Student: The target is the Bacillaceae ribosomal protein S18 acetylase RimI: MEIKRLGKEDGKDYWELRLEALQKNPEAFLTSYQAAVEKKDPIQTIQSRLEAANNYTYGAYLADQLVGIVTMLRNEHAKTAHKADILAMYVSSEARRHNVGFQLIRKAQEEAYTIGIEQLELSVVAGNLPAKKLYEKAGFSRYGVEPNAIKENGEYMDEELMICFIDSPNPA

The starting minibinder is: SSSPYPQPFGFRARVAVRYVLQTWPELVSPEMARKMQAILAEGKRTGRRRKAMAKLLKLMKENGIDVEDLF

Here is the predicted structure of the unmutated complex.
């Protein structure tokens, strides 16, 4: 299994994995599958984002198939440039036995250290215990709760705000 | 009628605004920037956080910027 930073050449594979995510796990994402398939030029949009400054997207390839993604978005302002956010985490169910999610977060943490990011922040839906346990194993801790962060099918869900401090190549 | 994309105000709204300003600064006019800040301020003041996020996403889409695949 190979984990690497994605570039514009990975845009089609990214889009295909994104569509899979929206179809198989619609409750985990803001965008509906229907809205996504109606987009114009989605691959060009993704390619531009993958090359944007301070946008570090990592992907996991299993035998030439992209099976996991995560984005680390670094703050660019001088007073907050030591911080980044973790976004858009998804791992295909076909790759779960390969510990792909943990390895993606680990890659982001290692790269964060290399480029001078000192802390990572994210949010996770409170009922998503597998994701919460994954982030806790990676050294994230909850520092807050955003009440009613998502409303879906008439129901409100909280999100937990989590943080991990980066102070060595082997954080934890 | 709730929005088909109900979005509580908070982490996602702040990250979305920062991401757009960082990634496509040339596409964000001073008027668009003021509108984004006004939407955030109104959402914080009124507690109408879901409406604020929906307005942000609509404003971004109207200006050719689509960030929904990050959330």
């Amino acid at each position: 299994m190979e984990i690497k930073r994605l570039g514009k050449e990975d845009g089609k594979d990214y889009w295909e994995l994104r569509l899979e995510a929206l179809q198989k796990n619609p409750e985990a994402f803001l965008t509906s599958y229907q809205a996504a398939v109606e987009k114009k030029d989605p691959i060009q949009t993704i390619q531009s984002r993958l090359e944007a400054a301070n946008n570090y997207t990592y992907g996991a390839y299993l035998a030439d198939q992209l099976v996991g993604i995560v984005t680390m978005l670094r703050n660019e302002h001088a007073k907050t440039a030591h911080k980044a956010d973790i976004l858009a985490m998804y791992v295909s169910s076909e790759a779960r036995r390969h510990n792909v999610g943990f390895q993606l977060i680990r890659k982001a943490q290692e790269e964060a250290y290399t480029i001078g990011i000192e802390q990572l922040e994210l949010s996770v839906v409170a009922g998503n215990l597998p994701a919460k346990k994954l982030y806790e194993k990676a050294g994230f801790s909850r520092y807050g709760v955003e009440p009613n962060a998502i409303k879906e099918n008439g129901e409100y869900m909280d999100e937990e705000l989590m943080i991990c401090f980066i102070d060595s190549p082997n954080p934890a | 009628s709730s929005s088909p994309y109900p979005q509580p105000f908070g982490f996602r709204a702040r990250v979305a605004v920062r991401y757009v300003l960082q990634t496509w600064p040339e596409l964000v006019s001073p008027e668009m920037a003021r509108k984004m800040q006004a939407i955030l301020a109104e959402g914080k003041r009124t507690g109408r956080r879901r409406k604020a996020m929906a307005k942000l996403l609509k404003l971004m889409k109207e200006n050719g910027i689509d960030v929904e695949d990050l959330f």

Tutor: Every structure and every effect on binding here comes from computation, not experiment.

Student: Gain, loss or no change from V15Y?

Tutor: A predicted loss. A large aromatic replaces a small branched side chain in the binder's first helix. Neither version docks reliably, so contacts cannot explain it.

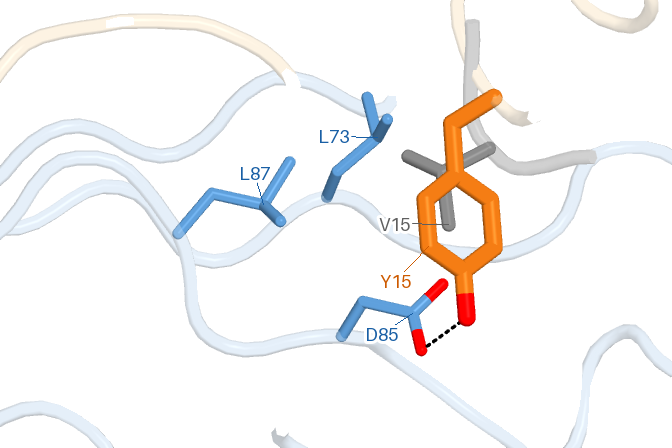
V15Y with target Leu73, Asp85 and Leu87, showing the old side chain in gray, the new in orange and target residues in blue. These views use one predicted model apiece and draw its polar contacts as dashes; only those that persist from model to model count as bonds in the text.

Student: If the Y19I variant were built, would it beat the baseline?

Tutor: Probably not; it is predicted to fall short. The first helix loses a ring and a hydroxyl, and there is still no dependable pose to interpret.

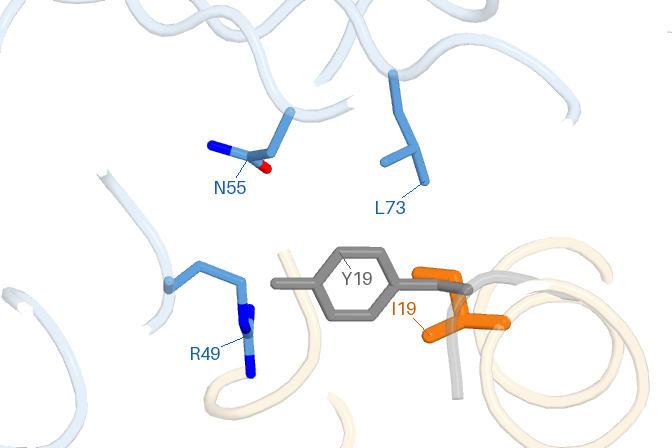
Y19I with target Arg49, Asn55 and Leu73.

Student: Does Y5H+V15H make a better or a worse binder?

Tutor: A worse one, as modelled. Histidines in the opening loop and first helix leave the docking unresolved. The starting design remains the baseline.

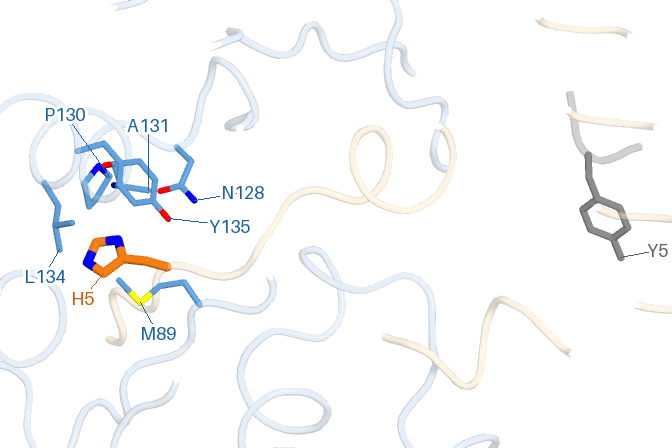
Y5H, with the old binder overlaid on the new pose, near target Met89, Ala131, Leu134 and Tyr135.

Student: Gain, loss or no change from Q7N+F11Y?

Tutor: A predicted gain, and both substitutions enter the baseline. The binder now has a credible pose. Its Tyr11, in the first helix, hydrogen-bonds to target Asp85 and the Glu121 backbone, and rests against both, plus Leu122, Ser123 and Leu161. Its own backbone bonds to target Glu146, which the binder's loop residue Asn7 only grazes. The added hydroxyl plausibly anchors the ring in this partly polar site, though neither substitution is tried alone.

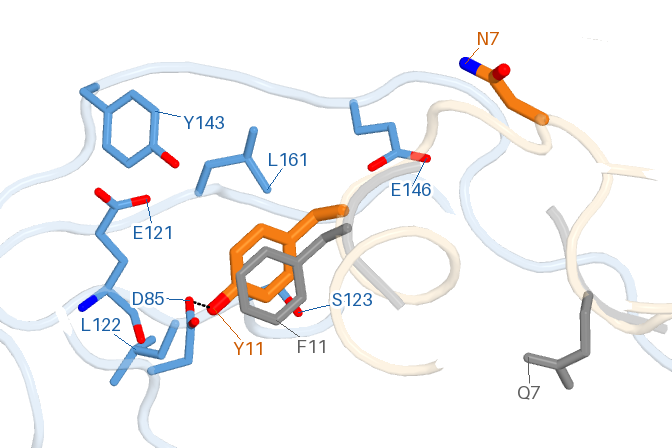
Q7N+F11Y with target Asp85, Glu121, Leu122, Ser123 and Glu146.

Student: Would an S3A variant beat that baseline?

Tutor: Probably not; they are predicted to be even, so Ser3 stays. In the binder's opening loop, serine has no lasting contact and alanine merely brushes target Lys151. Elsewhere, binder Asp66 gains a backbone hydrogen bond to target Arg49, while binder Asp69 trades a bond to target Thr31 for packing against target Arg18.

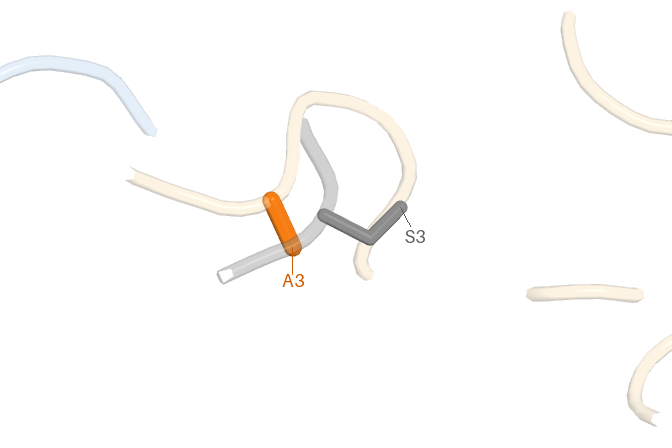
S3A, with no target residue near enough to draw.

Student: Is the binder better or worse with Y11T?

Tutor: Worse, by prediction, and its placement becomes uncertain. Threonine keeps a hydroxyl but is probably too short to reproduce tyrosine's packing and reach target Asp85 and Glu121.

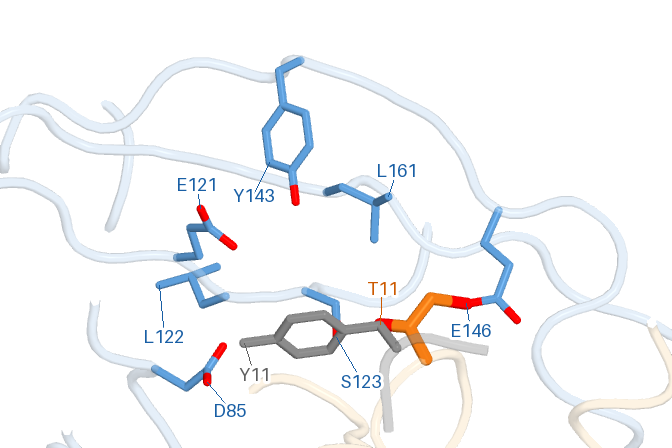
Y11T with target Asp85, Glu121, Leu122 and Ser123.

Student: Gain, loss or no change from G10R+T23V?

Tutor: A computed loss. In the baseline's first helix, Gly10 skims target Glu146 and Thr23 lies against target Ala52. The variant has no trustworthy pose. Arginine may crowd the neighboring Tyr11, but either substitution could be responsible.

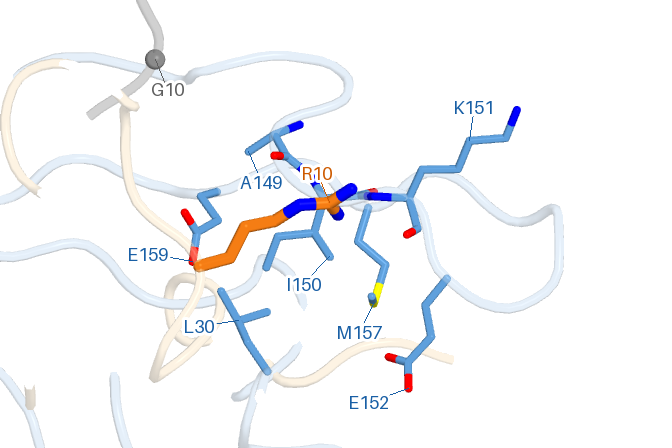
G10R overlaid on the earlier pose, near target Leu30, Ile150, Lys151 and Glu159.

Student: Assuming R18H+Y19A were built, would it bind better than the baseline?

Tutor: Probably not; a tie is expected, and the baseline stands. In the first helix, binder Arg18 forms a salt bridge with target Asp85 and a hydrogen bond with Asn75, whereas His18 has no steady partner. Binder Tyr19 hydrogen-bonds to target Arg49 and Asn55, whereas Ala19 hardly reaches target Leu73. New contacts may compensate: binder Trp24 now leans on target Arg49 and bonds to Asn55.

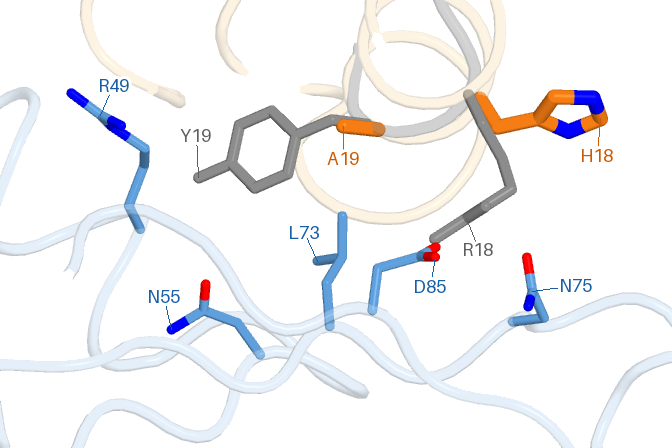
R18H+Y19A with target Arg49, Asn55, Leu73, Asn75 and Asp85.

Student: Does Y11S+E68N give a better or a worse binder?

Tutor: A worse one in the predictions, with no settled pose. It removes both the binder's Tyr11 ring and its tail residue Glu68, which sits against target Leu30 and Thr31. Given Y11T, losing the ring is the likely cause, although E68N may contribute.

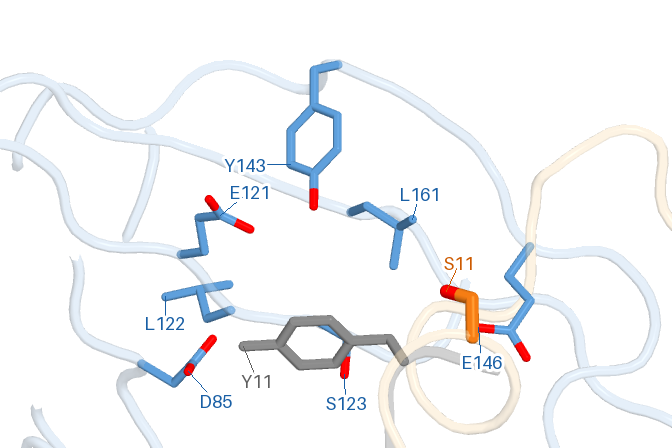
Y11S overlaid on the earlier pose, near target Asp85, Glu121, Leu122 and Ser123.

Student: Gain, loss or no change from S3A+T23N?

Tutor: A modelled gain, and both are carried forward. S3A alone is neutral, which points to T23N or the pairing. Local contacts don't explain it: Ala3 has no stable partner, and Asn23 touches target Ala52 less than threonine does. The benefit may lie elsewhere, as binder Val15, Leu70 and Phe71 settle against target Leu87, Arg49 and Leu30 respectively, despite lost hydrogen bonds to target Asn55 and Thr31.

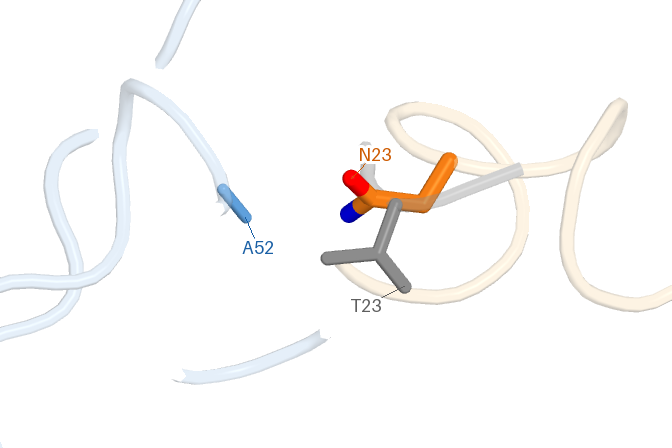
T23N with target Ala52.

Student: Would D69H+L70I outdo the new baseline?

Tutor: Probably not; weaker binding is predicted. In the binder's tail, Asp69 forms salt bridges with target Lys39 and Arg49, and its backbone bonds to target Arg18 and Thr31. His69 only rests against target Arg18 and Phe29. Binder position 70 exchanges packing against target Arg49 for a backbone bond with Ala88. Losing the negative charge plausibly hurts, but the two effects aren't separated.

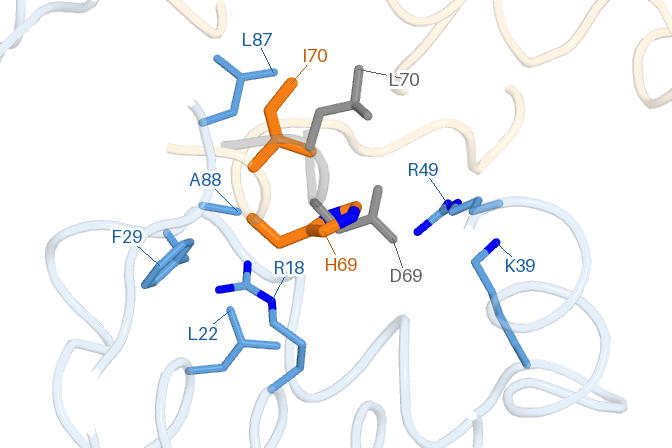
D69H+L70I with target Arg18, Phe29, Lys39, Arg49 and Ala88.

Student: Better or worse with V67L+D69E?

Tutor: Worse, as computed, and the pose moves. Binder Glu69 keeps the salt bridge to target Arg49 but not Lys39, and Leu67 loses valine's faint touch on that arginine. Charge alone seems insufficient; side-chain size in this tail may matter too.

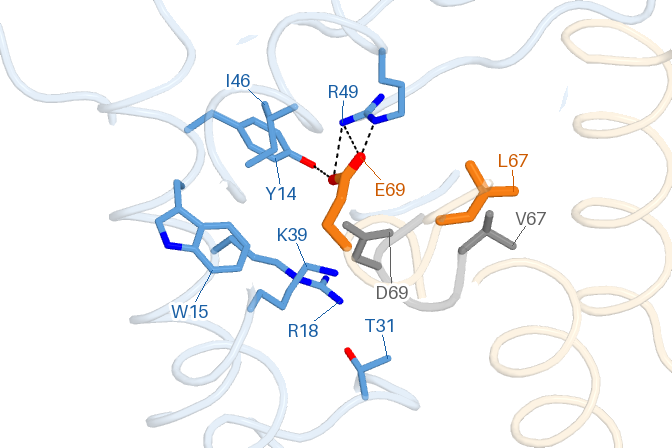
V67L+D69E with target Arg18, Thr31, Lys39 and Arg49.

Student: Gain, loss or no change from Y5F+V67T?

Tutor: A predicted loss. Either ring at binder position 5 lies against target Leu30, while the more polar Thr67 gives up a marginal contact with target Arg49. These small differences don't clearly account for the result.

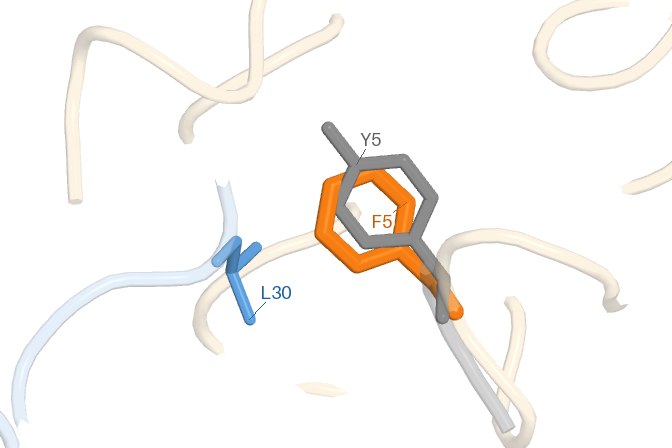
Y5F with target Leu30.

Student: If R49W were built, would it beat the baseline?

Tutor: Most likely, yes, by a large predicted margin, and it becomes the baseline. The binder's own Arg49, in its third helix, has no steady contact, whereas Trp49 hydrogen-bonds to the backbone of target Ala149, as an indole NH can. The pose shifts: binder Asn7 bonds to the backbones of target Ile86 and Ser123, and binder Pro8 meets that serine. Binder Tyr11 loses target Glu146 and Leu161, and binder Arg12 its salt bridge to target Glu159. The gain may owe as much to this reseating as to tryptophan's own bond.

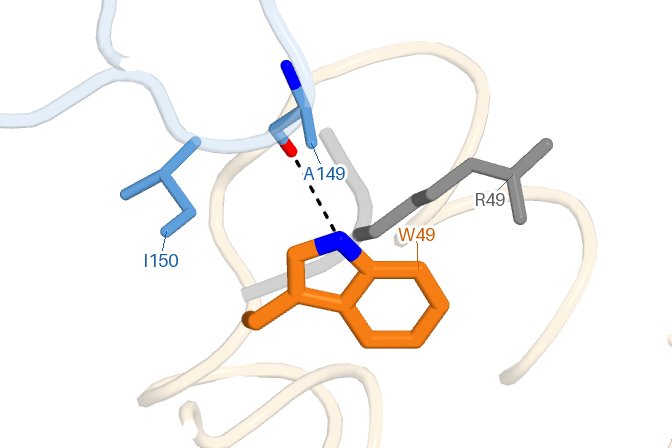
R49W, with the old binder overlaid on the new pose, near target Ala149 and Ile150.

Student: Does G47W make the binder better or worse?

Tutor: Far worse, by prediction. Binder Gly47, in a loop, forms a backbone-to-backbone hydrogen bond with target Lys151, while Trp47 holds no contact. The binder moves, losing the new Asn7 and Pro8 interactions. Glycine probably permits a turn or close approach that tryptophan cannot.

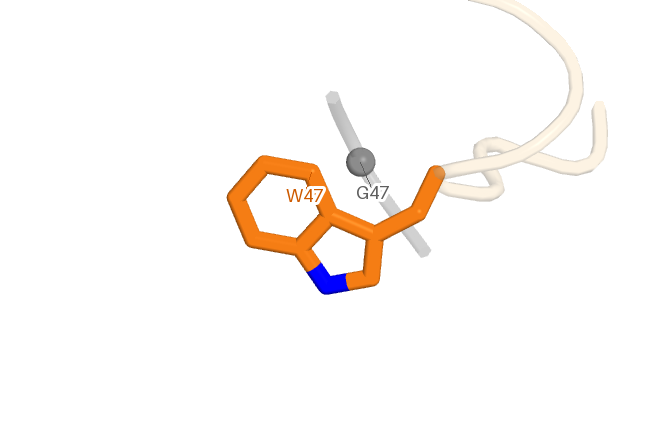
G47W, with the old binder overlaid on the new pose and no target residue near enough to draw.

Student: Which design is best overall?

Tutor: S3A+Q7N+F11Y+T23N+R49W, which has a confidently modelled interface and is predicted to bind far better than the start: SSAPYPNPFGYRARVAVRYVLQNWPELVSPEMARKMQAILAEGKRTGRWRKAMAKLLKLMKENGIDVEDLF

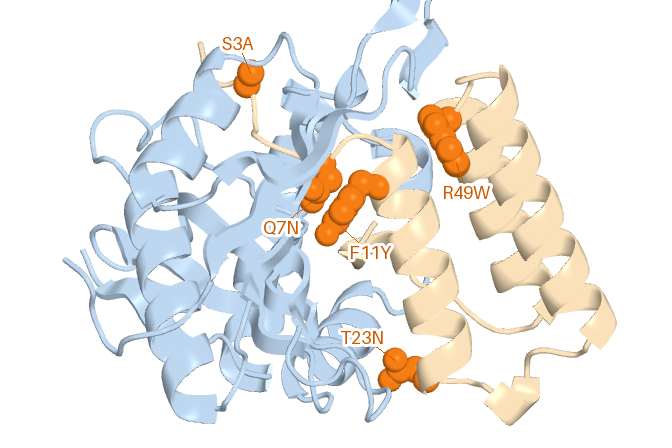
The final complex, with the target pale blue, the binder pale orange and substituted side chains as orange spheres.

Student: What does this target want from a binder?

Tutor: The predictions favor tyrosine at binder position 11, packing and hydrogen-bonding around target Asp85, and tryptophan at 49, glycine at 47 and asparagine at 7, all bonding to target backbone. They also favor keeping the acidic tail, with Asp69, beside target Lys39 and Arg49. In the final model, hydrophobic binder residues Phe9, Met53, Ala54 and Leu57 surround target Leu30, though none is varied, and binder Val15, Leu70 and Phe71 cover target Leu87. Binder Arg18 and Tyr19 appear replaceable together, at least in the earlier pose.

The predictions argue against small polar residues at binder position 11 and bulk at 47. Less certainly, because those substitutions come in pairs, they disfavor arginine at 10 and changes to positions 67 through 70.